# Replacements in a nanobody against a protein-lysine N-methyltransferase

The target is the protein-lysine N-methyltransferase of Saccharolobus islandicus.

Target sequence: MSYVPHVPYVPTPEKVVRRMLEIAKVSQDDIVYDLGCGDGRIIITAAKDFNVKKAVGVEINDERIREALANIEKNGVTGRASIVKGNFFEVDISEATVVTMFLLTNVNEMLKPKLEKELKPGTRVVSHEFEIRGWNPKEVIKVEDGNMNHTVYLYVIGEHK

Starting nanobody, numbered sequentially along its chain: QWQLVESGGGLVQAGGSLRLSCTASGFIVSDNAMGWYRQTAGNEREWVAFIISTSYKDYADSVEGRFTISRDNAKNTVYLQMNSLKPEDTAVYYCAASSSEPVSDLEFDYWGQGTPVTVSS

Backbone model:
Amino acid sequence: MSYVPHVPYVPTPEKVVRRMLEIAKVSQDDIVYDLGCGDGRIIITAAKDFNVKKAVGVEINDERIREALANIEKNGVTGRASIVKGNFFEVDISEATVVTMFLLTNVNEMLKPKLEKELKPGTRVVSHEFEIRGWNPKEVIKVEDGNMNHTVYLYVIGEHK
Amino acid sequence: QWQLVESGGGLVQAGGSLRLSCTASGFIVSDNAMGWYRQTAGNEREWVAFIISTSYKDYADSVEGRFTISRDNAKNTVYLQMNSLKPEDTAVYYCAASSSEPVSDLEFDYWGQGTPVTVSS
Repeated sequence: MSYVPHVPYVPTPEKVVRRMLEIAKVSQDDIVYDLGCGDGRIIITAAKDFNVKKAVGVEINDERIREALANIEKNGVTGRASIVKGNFFEVDISEATVVTMFLLTNVNEMLKPKLEKELKPGTRVVSHEFEIRGWNPKEVIKVEDGNMNHTVYLYVIGEHK
Repeated sequence: QWQLVESGGGLVQAGGSLRLSCTASGFIVSDNAMGWYRQTAGNEREWVAFIISTSYKDYADSVEGRFTISRDNAKNTVYLQMNSLKPEDTAVYYCAASSSEPVSDLEFDYWGQGTPVTVSS
């Protein structure tokens, strides 16, 4: 219990972030929620490069929250990007028109009831690397970044079953 | 519930090769981030490699180019292929699994009992 091994930080690469927002056709009228936002790169890109009216990162880890807030300020998007500290299973995401995530498949399975309950038809859900089992994606793309290939799944609530 | 069992350790001469196996039960390897760590006497465990998907994996600098992490989903097993072994690779090797979210902040919560590897000069 007292031993905590060093673990590498493995965020969604910037190229993949842009492609996720592109395939979801994110525009200035969207409200983007990123579940487990880490250093905030998805919500910052959404605010800075896609001009969304609201981008919210849900994060529980205090160190990542501090990093994300600093990055939001550094990138000049404080008025449009923000952080909600909390467990993304519990935080109300019903206002979102786009939800992004980089979560393991088993976590996506546990999230399914919340996503179906809270999200309106037409809301886009974009998952990096991991599918949502039992949902039919509207689009699946491969993103090459160096020697790595990343899969991105696009789902649309109301068209996903 | 979640269990990890390593095998394949042993004694090998410097320059040799060894393949470690880690078989999981209670969960599906391909649904989770998996990793290998190693530990020498009197030291903390050191990260060696992780695999999240076939194309999303990485290695510690000390082993990059010599070690390869892979998985066999049909056998629910993760491998560590260790080539060009050096005496400093001598350690107990542990398989680990992460249940943490999001994937960007890997926390390896589940561990096997370890398999010892000795590399003689």

All structures and binding effects described here are computed, and none is measured.

## D31Q/F108L

In the starting binder, the first template, D31 in CDR1 forms a salt bridge with target R133, and F108 in CDR3 rests against target V7. Replacing both is predicted to weaken binding, so the template is kept. The variant cannot be placed reliably on the target. Loss of the charge, the aromatic ring or both may be responsible.

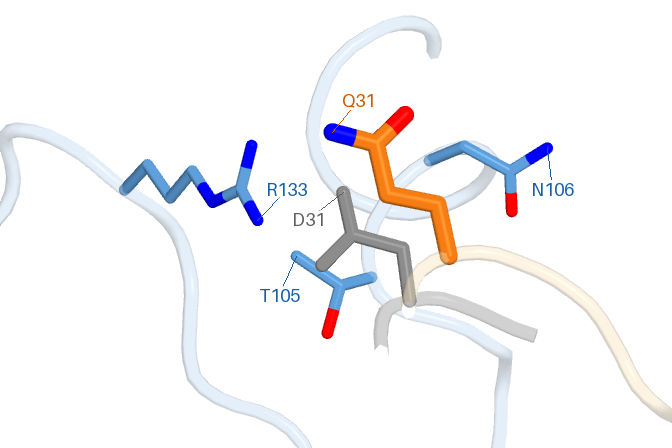
Binder D31Q near target T105, N106 and R133, with the old side chain in gray, the new one in orange and target residues in blue. Each close-up shows one of several predicted models, with close polar atoms joined by dashes; the text follows the consensus of the predictions, so the two can differ.

## E101L/V103D/D105E

In CDR3, binder E101 touches target V107, while V103 sits among target F102, L103, L104 and F130 and shares a backbone hydrogen bond with that F102. Binder D105 touches target Y9 and pairs with target R64, close to the like-charged E59. Predicted binding is about the same with all three replaced, and none is adopted. The pose is too uncertain to explain how a charge is tolerated at the hydrophobic site of residue 103.

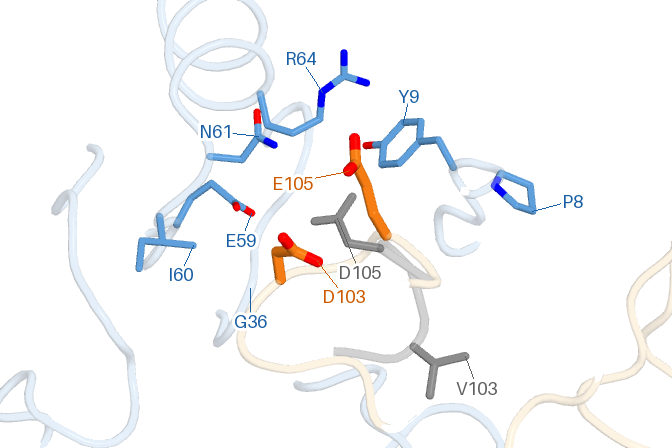
Binder V103D and D105E near target Y9, E59 and R64, with the old binder overlaid on the new pose.

## S55G

Binder S55 in CDR2 touches target N149 and hydrogen-bonds to its backbone. Glycine here is predicted to destabilize the complex, and serine stays. No dependable pose emerges, but removing the side chain may cost contact and make the loop more flexible.

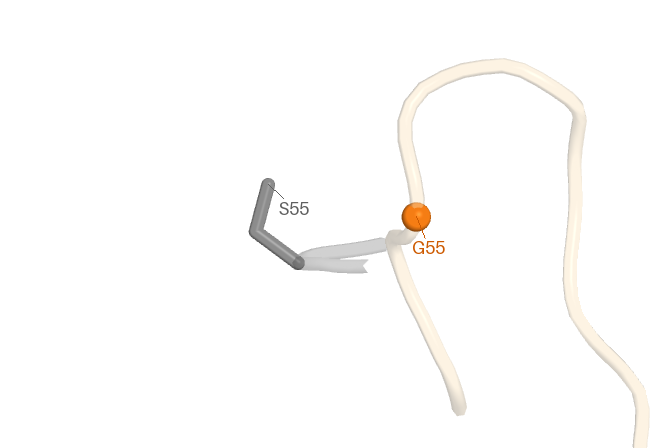
Binder S55G, with the old binder overlaid on the new pose and no target residue near enough to draw.

## D31Y/V103L

This variant replaces binder D31, the partner of target R133, and enlarges binder V103 within the hydrophobic patch around target L104. It is predicted to leave binding essentially unchanged, and the template stands. Its contacts are uncertain. Either the salt bridge is dispensable or the new side chains make up for it.

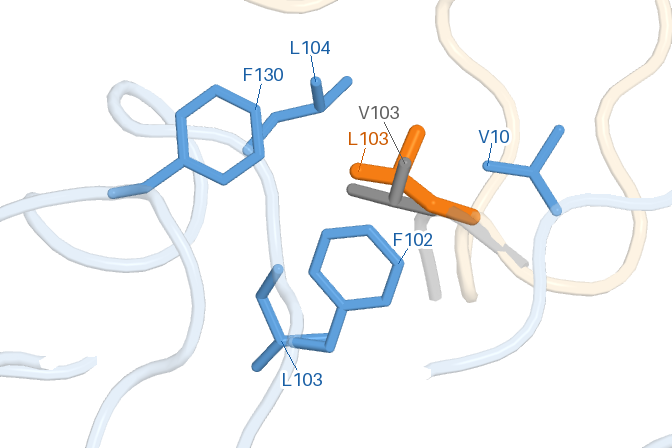
Binder V103L among target V10, F102, L103, L104 and F130.

## P102T

Binder P102 in CDR3 lies against target G36. Threonine is predicted neither to stabilize nor to destabilize the complex, and the template is unchanged. T102 touches target L103, and binder V103 gains contact with target V10. Meanwhile, binder W47 and F50 lose target P8, and S55 loses its hydrogen bond to target N149. These and other shifts may cancel out.

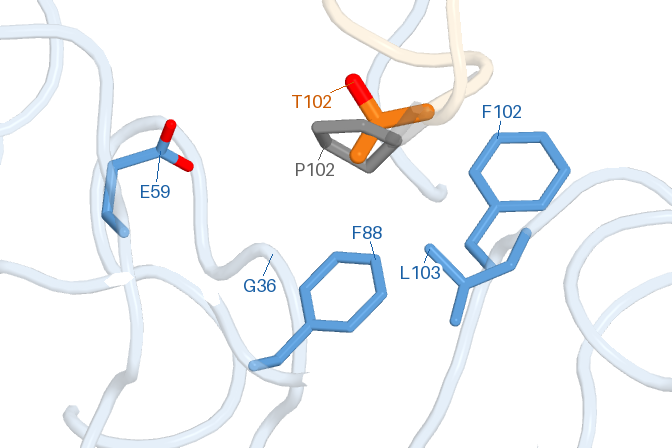
Binder P102T beside target G36, F88 and L103.

## N32V

In CDR1, binder N32 only grazes target L104 and N106. Predicted stability hardly changes with valine, which is not adopted. The model offers no trustworthy pose, though a small effect is plausible when a marginal contact passes to a residue of similar size.

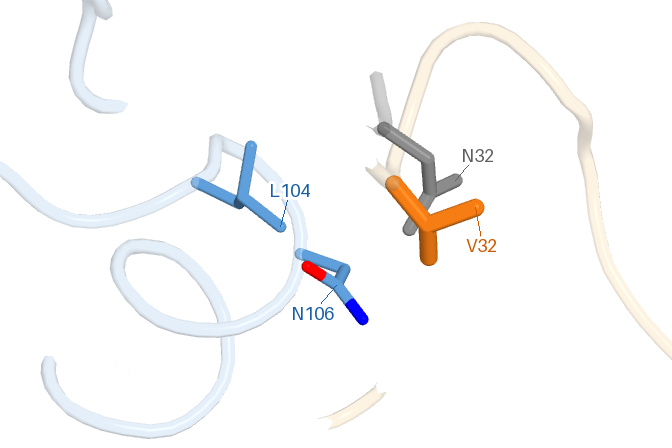
Binder N32V near target L104 and N106.

## S55Y/V103Y

Tyrosines replace binder S55, which bonds to the target N149 backbone, and V103, which sits against target F102, L103, L104 and F130. The pair is predicted to weaken binding and is dropped. The new contacts cannot be assigned. Crowding at position 103 is one possible cause, but neither replacement is isolated.

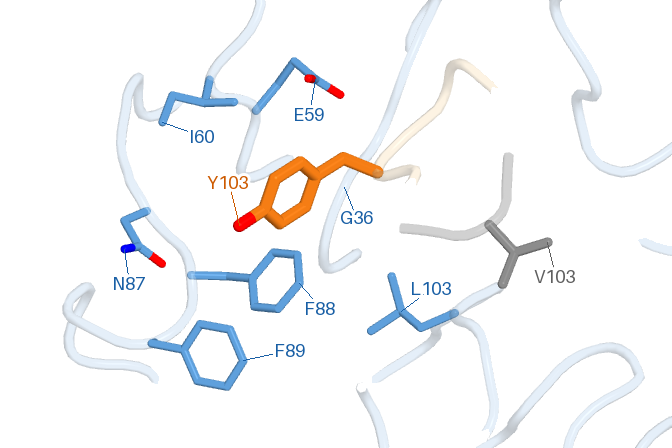
Binder V103Y near target F88, F89 and L103, with the old binder overlaid on the new pose.

## Y56S/E101Y

Binder Y56 in CDR2 contacts target V10, F102, M148 and H150 and hydrogen-bonds to the backbone of target P11. Binder E101 touches target V107. Together the replacements are predicted to destabilize the complex, and neither is kept. The geometry is unresolved, but serine is unlikely to fill the space left by the ring. Y101 may also contribute.

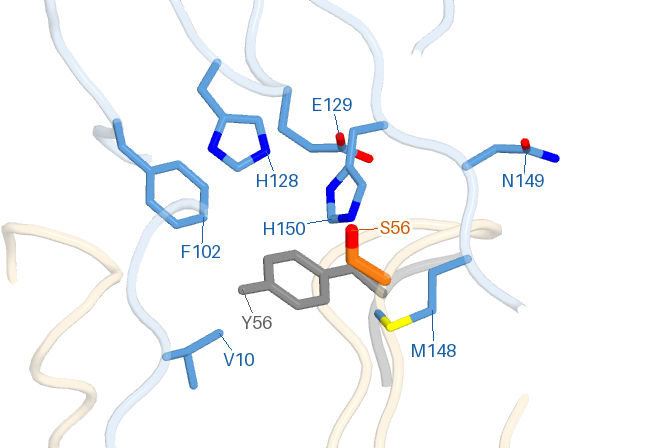
Binder Y56S among target V10, F102, M148 and H150.

## S55Y/K57N/E101I

In the template, S55 bonds to target N149, its CDR2 neighbor K57 brushes target M148, and E101 meets target V107. No appreciable change in binding is predicted for this variant, which is set aside. Its pose is unreliable. Tyrosine at 55 may be tolerated, or its cost may be offset by another replacement.

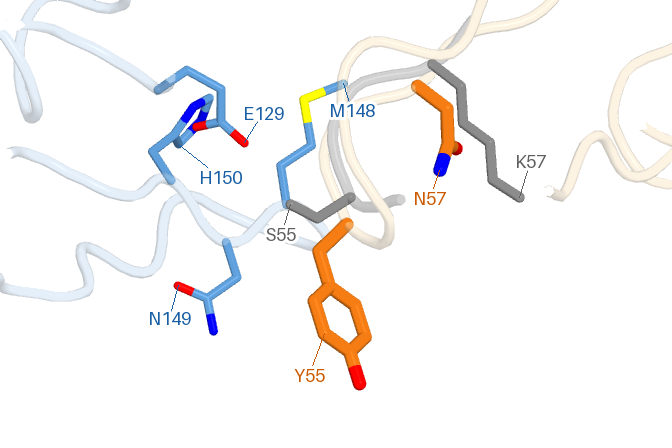
Binder S55Y and K57N near target E129, M148, N149 and H150.

## E101L

Binder E101 holds a charged side chain against the nonpolar target V107. Leucine alone is predicted to strengthen binding slightly, and this variant becomes the template.

L101 keeps the V107 contact and also reaches target F88 and F89, a hydrophobic surface that probably suits leucine better than a carboxylate. Binder N32 gains a hydrogen bond to target N106. The benefit may be limited by contacts lost between binder P102, D105 and W111 and target G36, Y9 and P5, respectively.

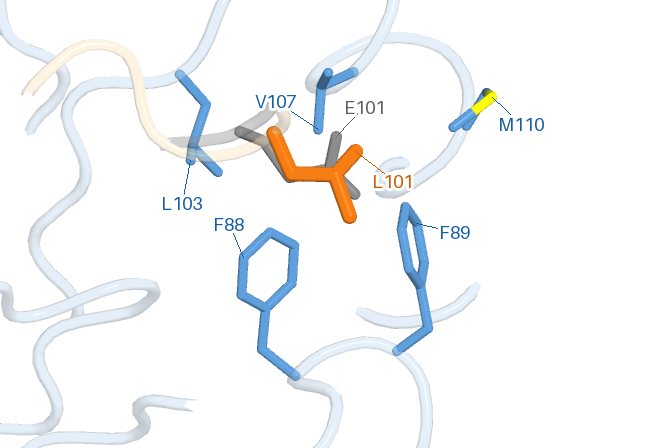
Binder E101L beside target F88, F89 and V107.

## S55L/Y56L

Binder S55 now only skims target E129, M148 and N149, whereas Y56 lies against target V10, F102, E129, M148 and H150. Leucine at both positions is predicted to weaken binding, so the template is retained. No pose is well supported. As with Y56S/E101Y, the result suggests a need for the broad aromatic ring, although Y56 is not replaced alone in either.

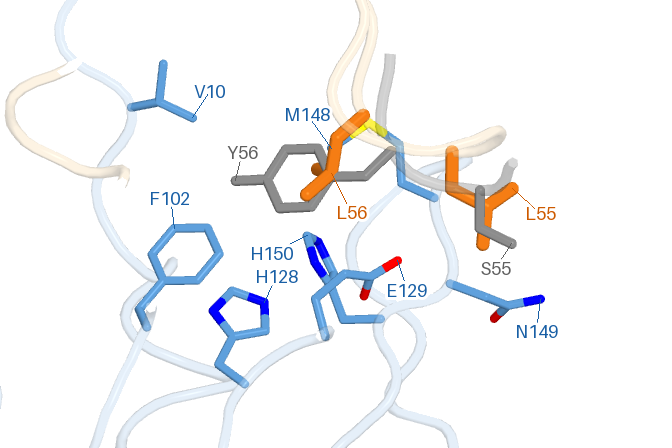
Binder S55L and Y56L near target V10, F102, N149 and H150.

## N32W/P102T/D105N

Binder N32 hydrogen-bonds to target N106, P102 has glancing contact with target G36, F102 and L103, and D105 forms a salt bridge with target R64. The triple replacement is predicted to stabilize the complex and is carried forward.

W32 now rests on target N106 and T102 on target L103, while N105 sits loosely by target E59, N61 and R64. Binder F50, I52 and S53 gain contacts with target V7, L104 and F130, respectively, though S104 loses its backbone bond to target V10. Tryptophan may bury more surface, and neutral asparagine may avoid repulsion from E59. Their shares cannot be separated, and P102T alone made little difference in the earlier template.

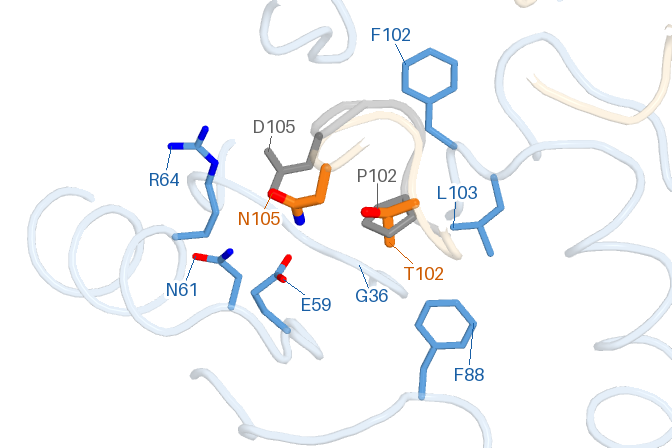
Binder D105N and P102T near target E59, N61, R64 and L103.

## D31E/S104Y/F108R

Binder D31 now touches target T105 and N106, shares a backbone hydrogen bond with N106 and pairs with target R133. In CDR3, S104 and F108 meet target Y9 and V7, respectively. This variant is predicted to weaken binding greatly and is discarded. Its placement is uncertain, but tyrosine may be too bulky at 104, and arginine would bring a charge to a nonpolar contact.

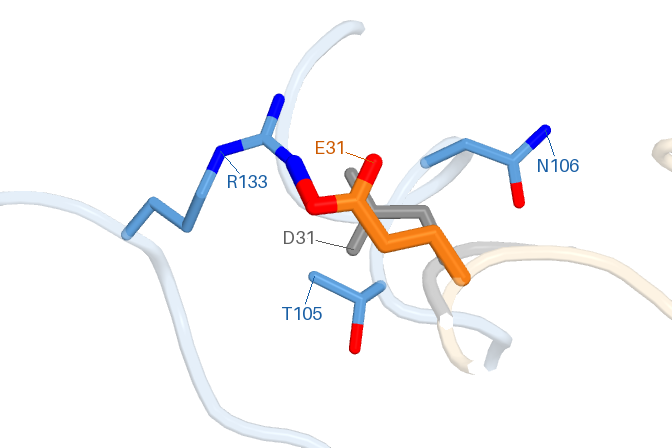
Binder D31E near target T105, N106 and R133.

## D58I

Binder D58 in CDR2 makes only faint contact with target P8. Isoleucine is predicted to destabilize the complex, so aspartate remains. I58 reaches target V10, and binder W32 and Y37 also gain contacts. However, binder D31 loses target T105 and its backbone bond to N106, and W47 loses target V7. The new hydrophobic contact may shift the binder at the expense of existing interactions.

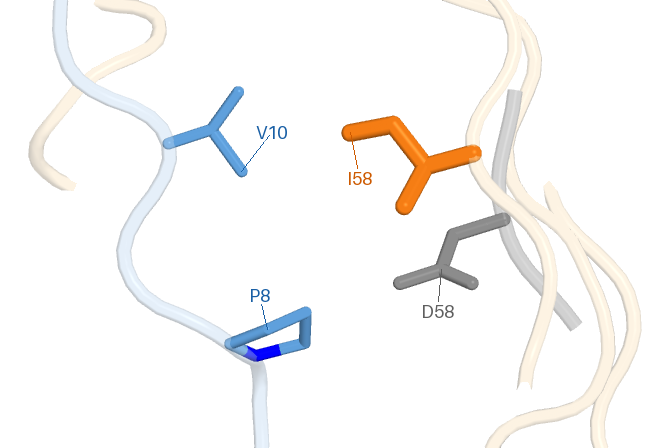
Binder D58I beside target P8 and V10.

## D31E/S55K/V103Y

These replacements affect binder D31, which engages target T105, N106 and R133; S55, bonded to the target N149 backbone; and V103, against target V10, F102 and L104. The combination is predicted to destabilize the complex severely and is not kept. No credible pose is available. All three side chains grow, and V103Y again appears in an unfavorable variant, which is consistent with crowding.

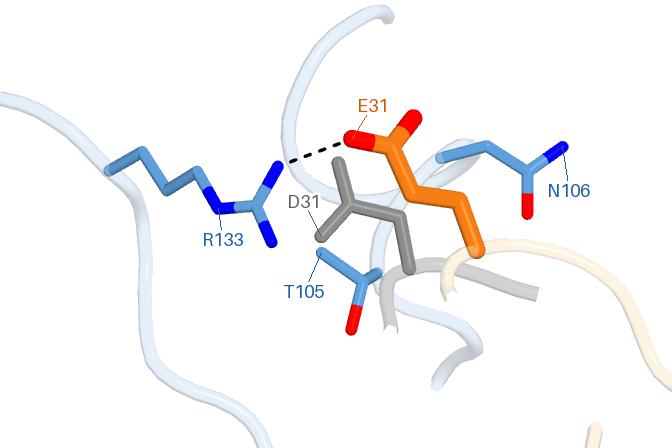
Binder D31E alongside target T105, N106 and R133.

## L101H/S104D/N105K

Binder L101 contacts target F88 and F89, S104 touches target Y9, and N105 lies at the edge of target E59, N61 and R64. Replacing all three is predicted to weaken binding, and the template holds. H101 and D104 keep the same partners, but D104 brings a negative charge near target E59, and K105 only brushes target N61. Repulsion and the greater polarity of histidine may outweigh new hydrogen bonds from binder S55 and Y56 to target E129 and H128.

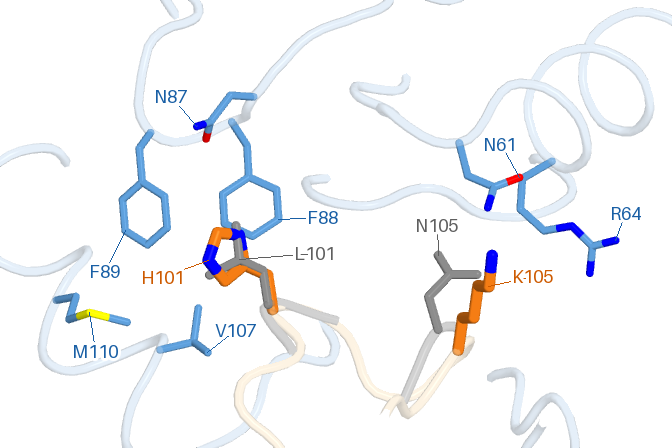
Binder L101H and N105K near target N61, R64, F88 and F89.

## T54D/V103I

Binder T54 in CDR2 has no consistent target contact, while V103 touches target V10, F102 and L104. The variant is predicted to strengthen binding and becomes the template. I103 keeps those partners and adds target L103, and binder F50 gains contact with target P8. Isoleucine probably fills the patch more fully while preserving the branching of valine near the backbone. D54 still has no lasting contact, although an indirect contribution cannot be excluded.

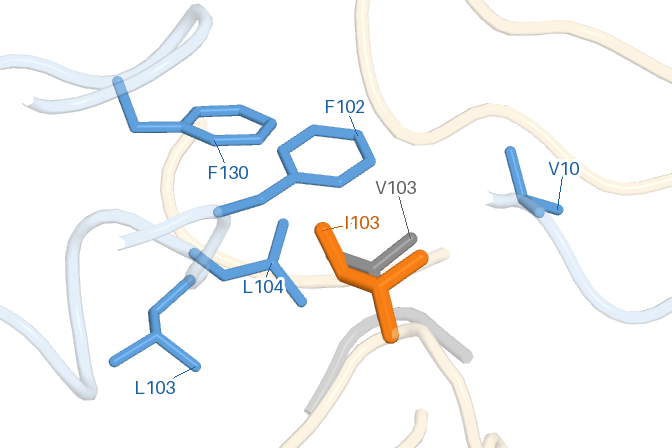
Binder V103I among target V10, F102, L103, L104 and F130.

## I52Y

In CDR2, binder I52 lies against target L104 and F130. Tyrosine is predicted to weaken binding sharply, and isoleucine is retained. Y52 makes only marginal contact with these residues and with target V7 and P8. Binder W47, F50 and I103 lose target V7, P8 and L104, respectively, although S104 gains a hydrogen bond to target E59. The larger ring probably wedges apart a closely fitted hydrophobic region.

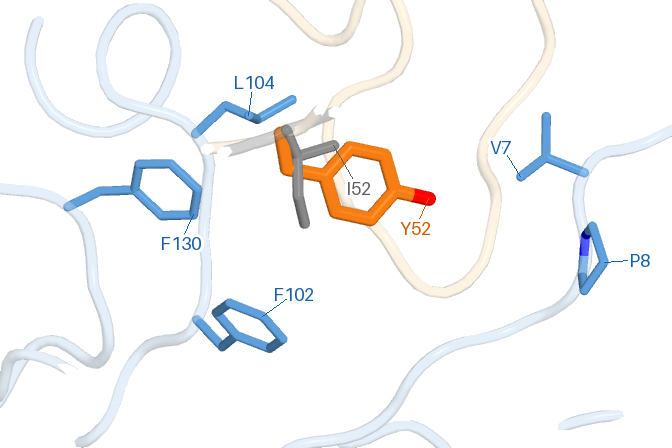
Binder I52Y near target V7, P8, L104 and F130.

## The resulting design

The best design carries N32W/T54D/E101L/P102T/V103I/D105N. Relative to the start, these replacements are predicted to strengthen binding greatly, and the interface is modelled with moderate confidence.

Final sequence: QWQLVESGGGLVQAGGSLRLSCTASGFIVSDWAMGWYRQTAGNEREWVAFIISDSYKDYADSVEGRFTISRDNAKNTVYLQMNSLKPEDTAVYYCAASSSLTISNLEFDYWGQGTPVTVSS

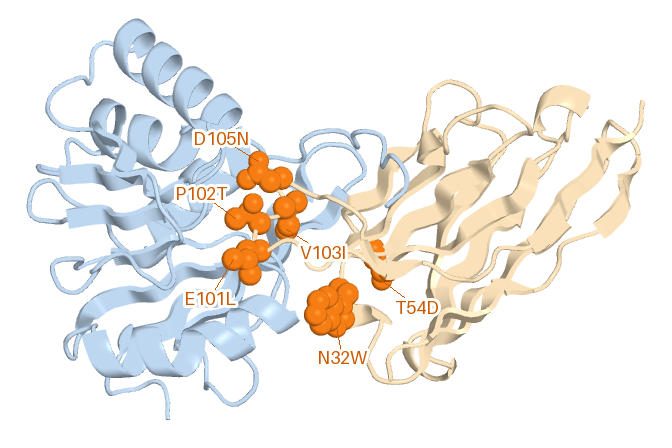
The whole final complex, with the target in pale blue, the binder in pale orange and side chains that differ from the start as orange spheres.

## What the predictions favor

The predictions favor a hydrophobic center with closely matched side chains. Binder I103 fits target V10, F102, L103 and L104, and binder I52 covers target L104 and F130. Leucine at 101, facing target F89, is slightly preferred to glutamate. An aromatic ring appears to suit position 56, against target V10, F102, H128 and H150. Binder Y37, W47, F50, L106 and F108 line the target's N-terminal stretch from V4 to V10.

Around this center, the favored design keeps small polar residues. Binder D31 pairs with target R133, S53 bonds to target E129, S55 bonds to the target N149 backbone, and neutral N105 bonds to target E59 and N61. Binder W32 on target N106 and T102 on target F88 are supported only as a group with N105.

The predictions argue directly against tyrosine at binder position 52, glycine at 55 and isoleucine at 58. With less certainty, because the evidence comes from combined replacements, they also disfavor removing the ring at 56 or 108, placing tyrosine at 103, and putting a bulky or acidic side chain at 104.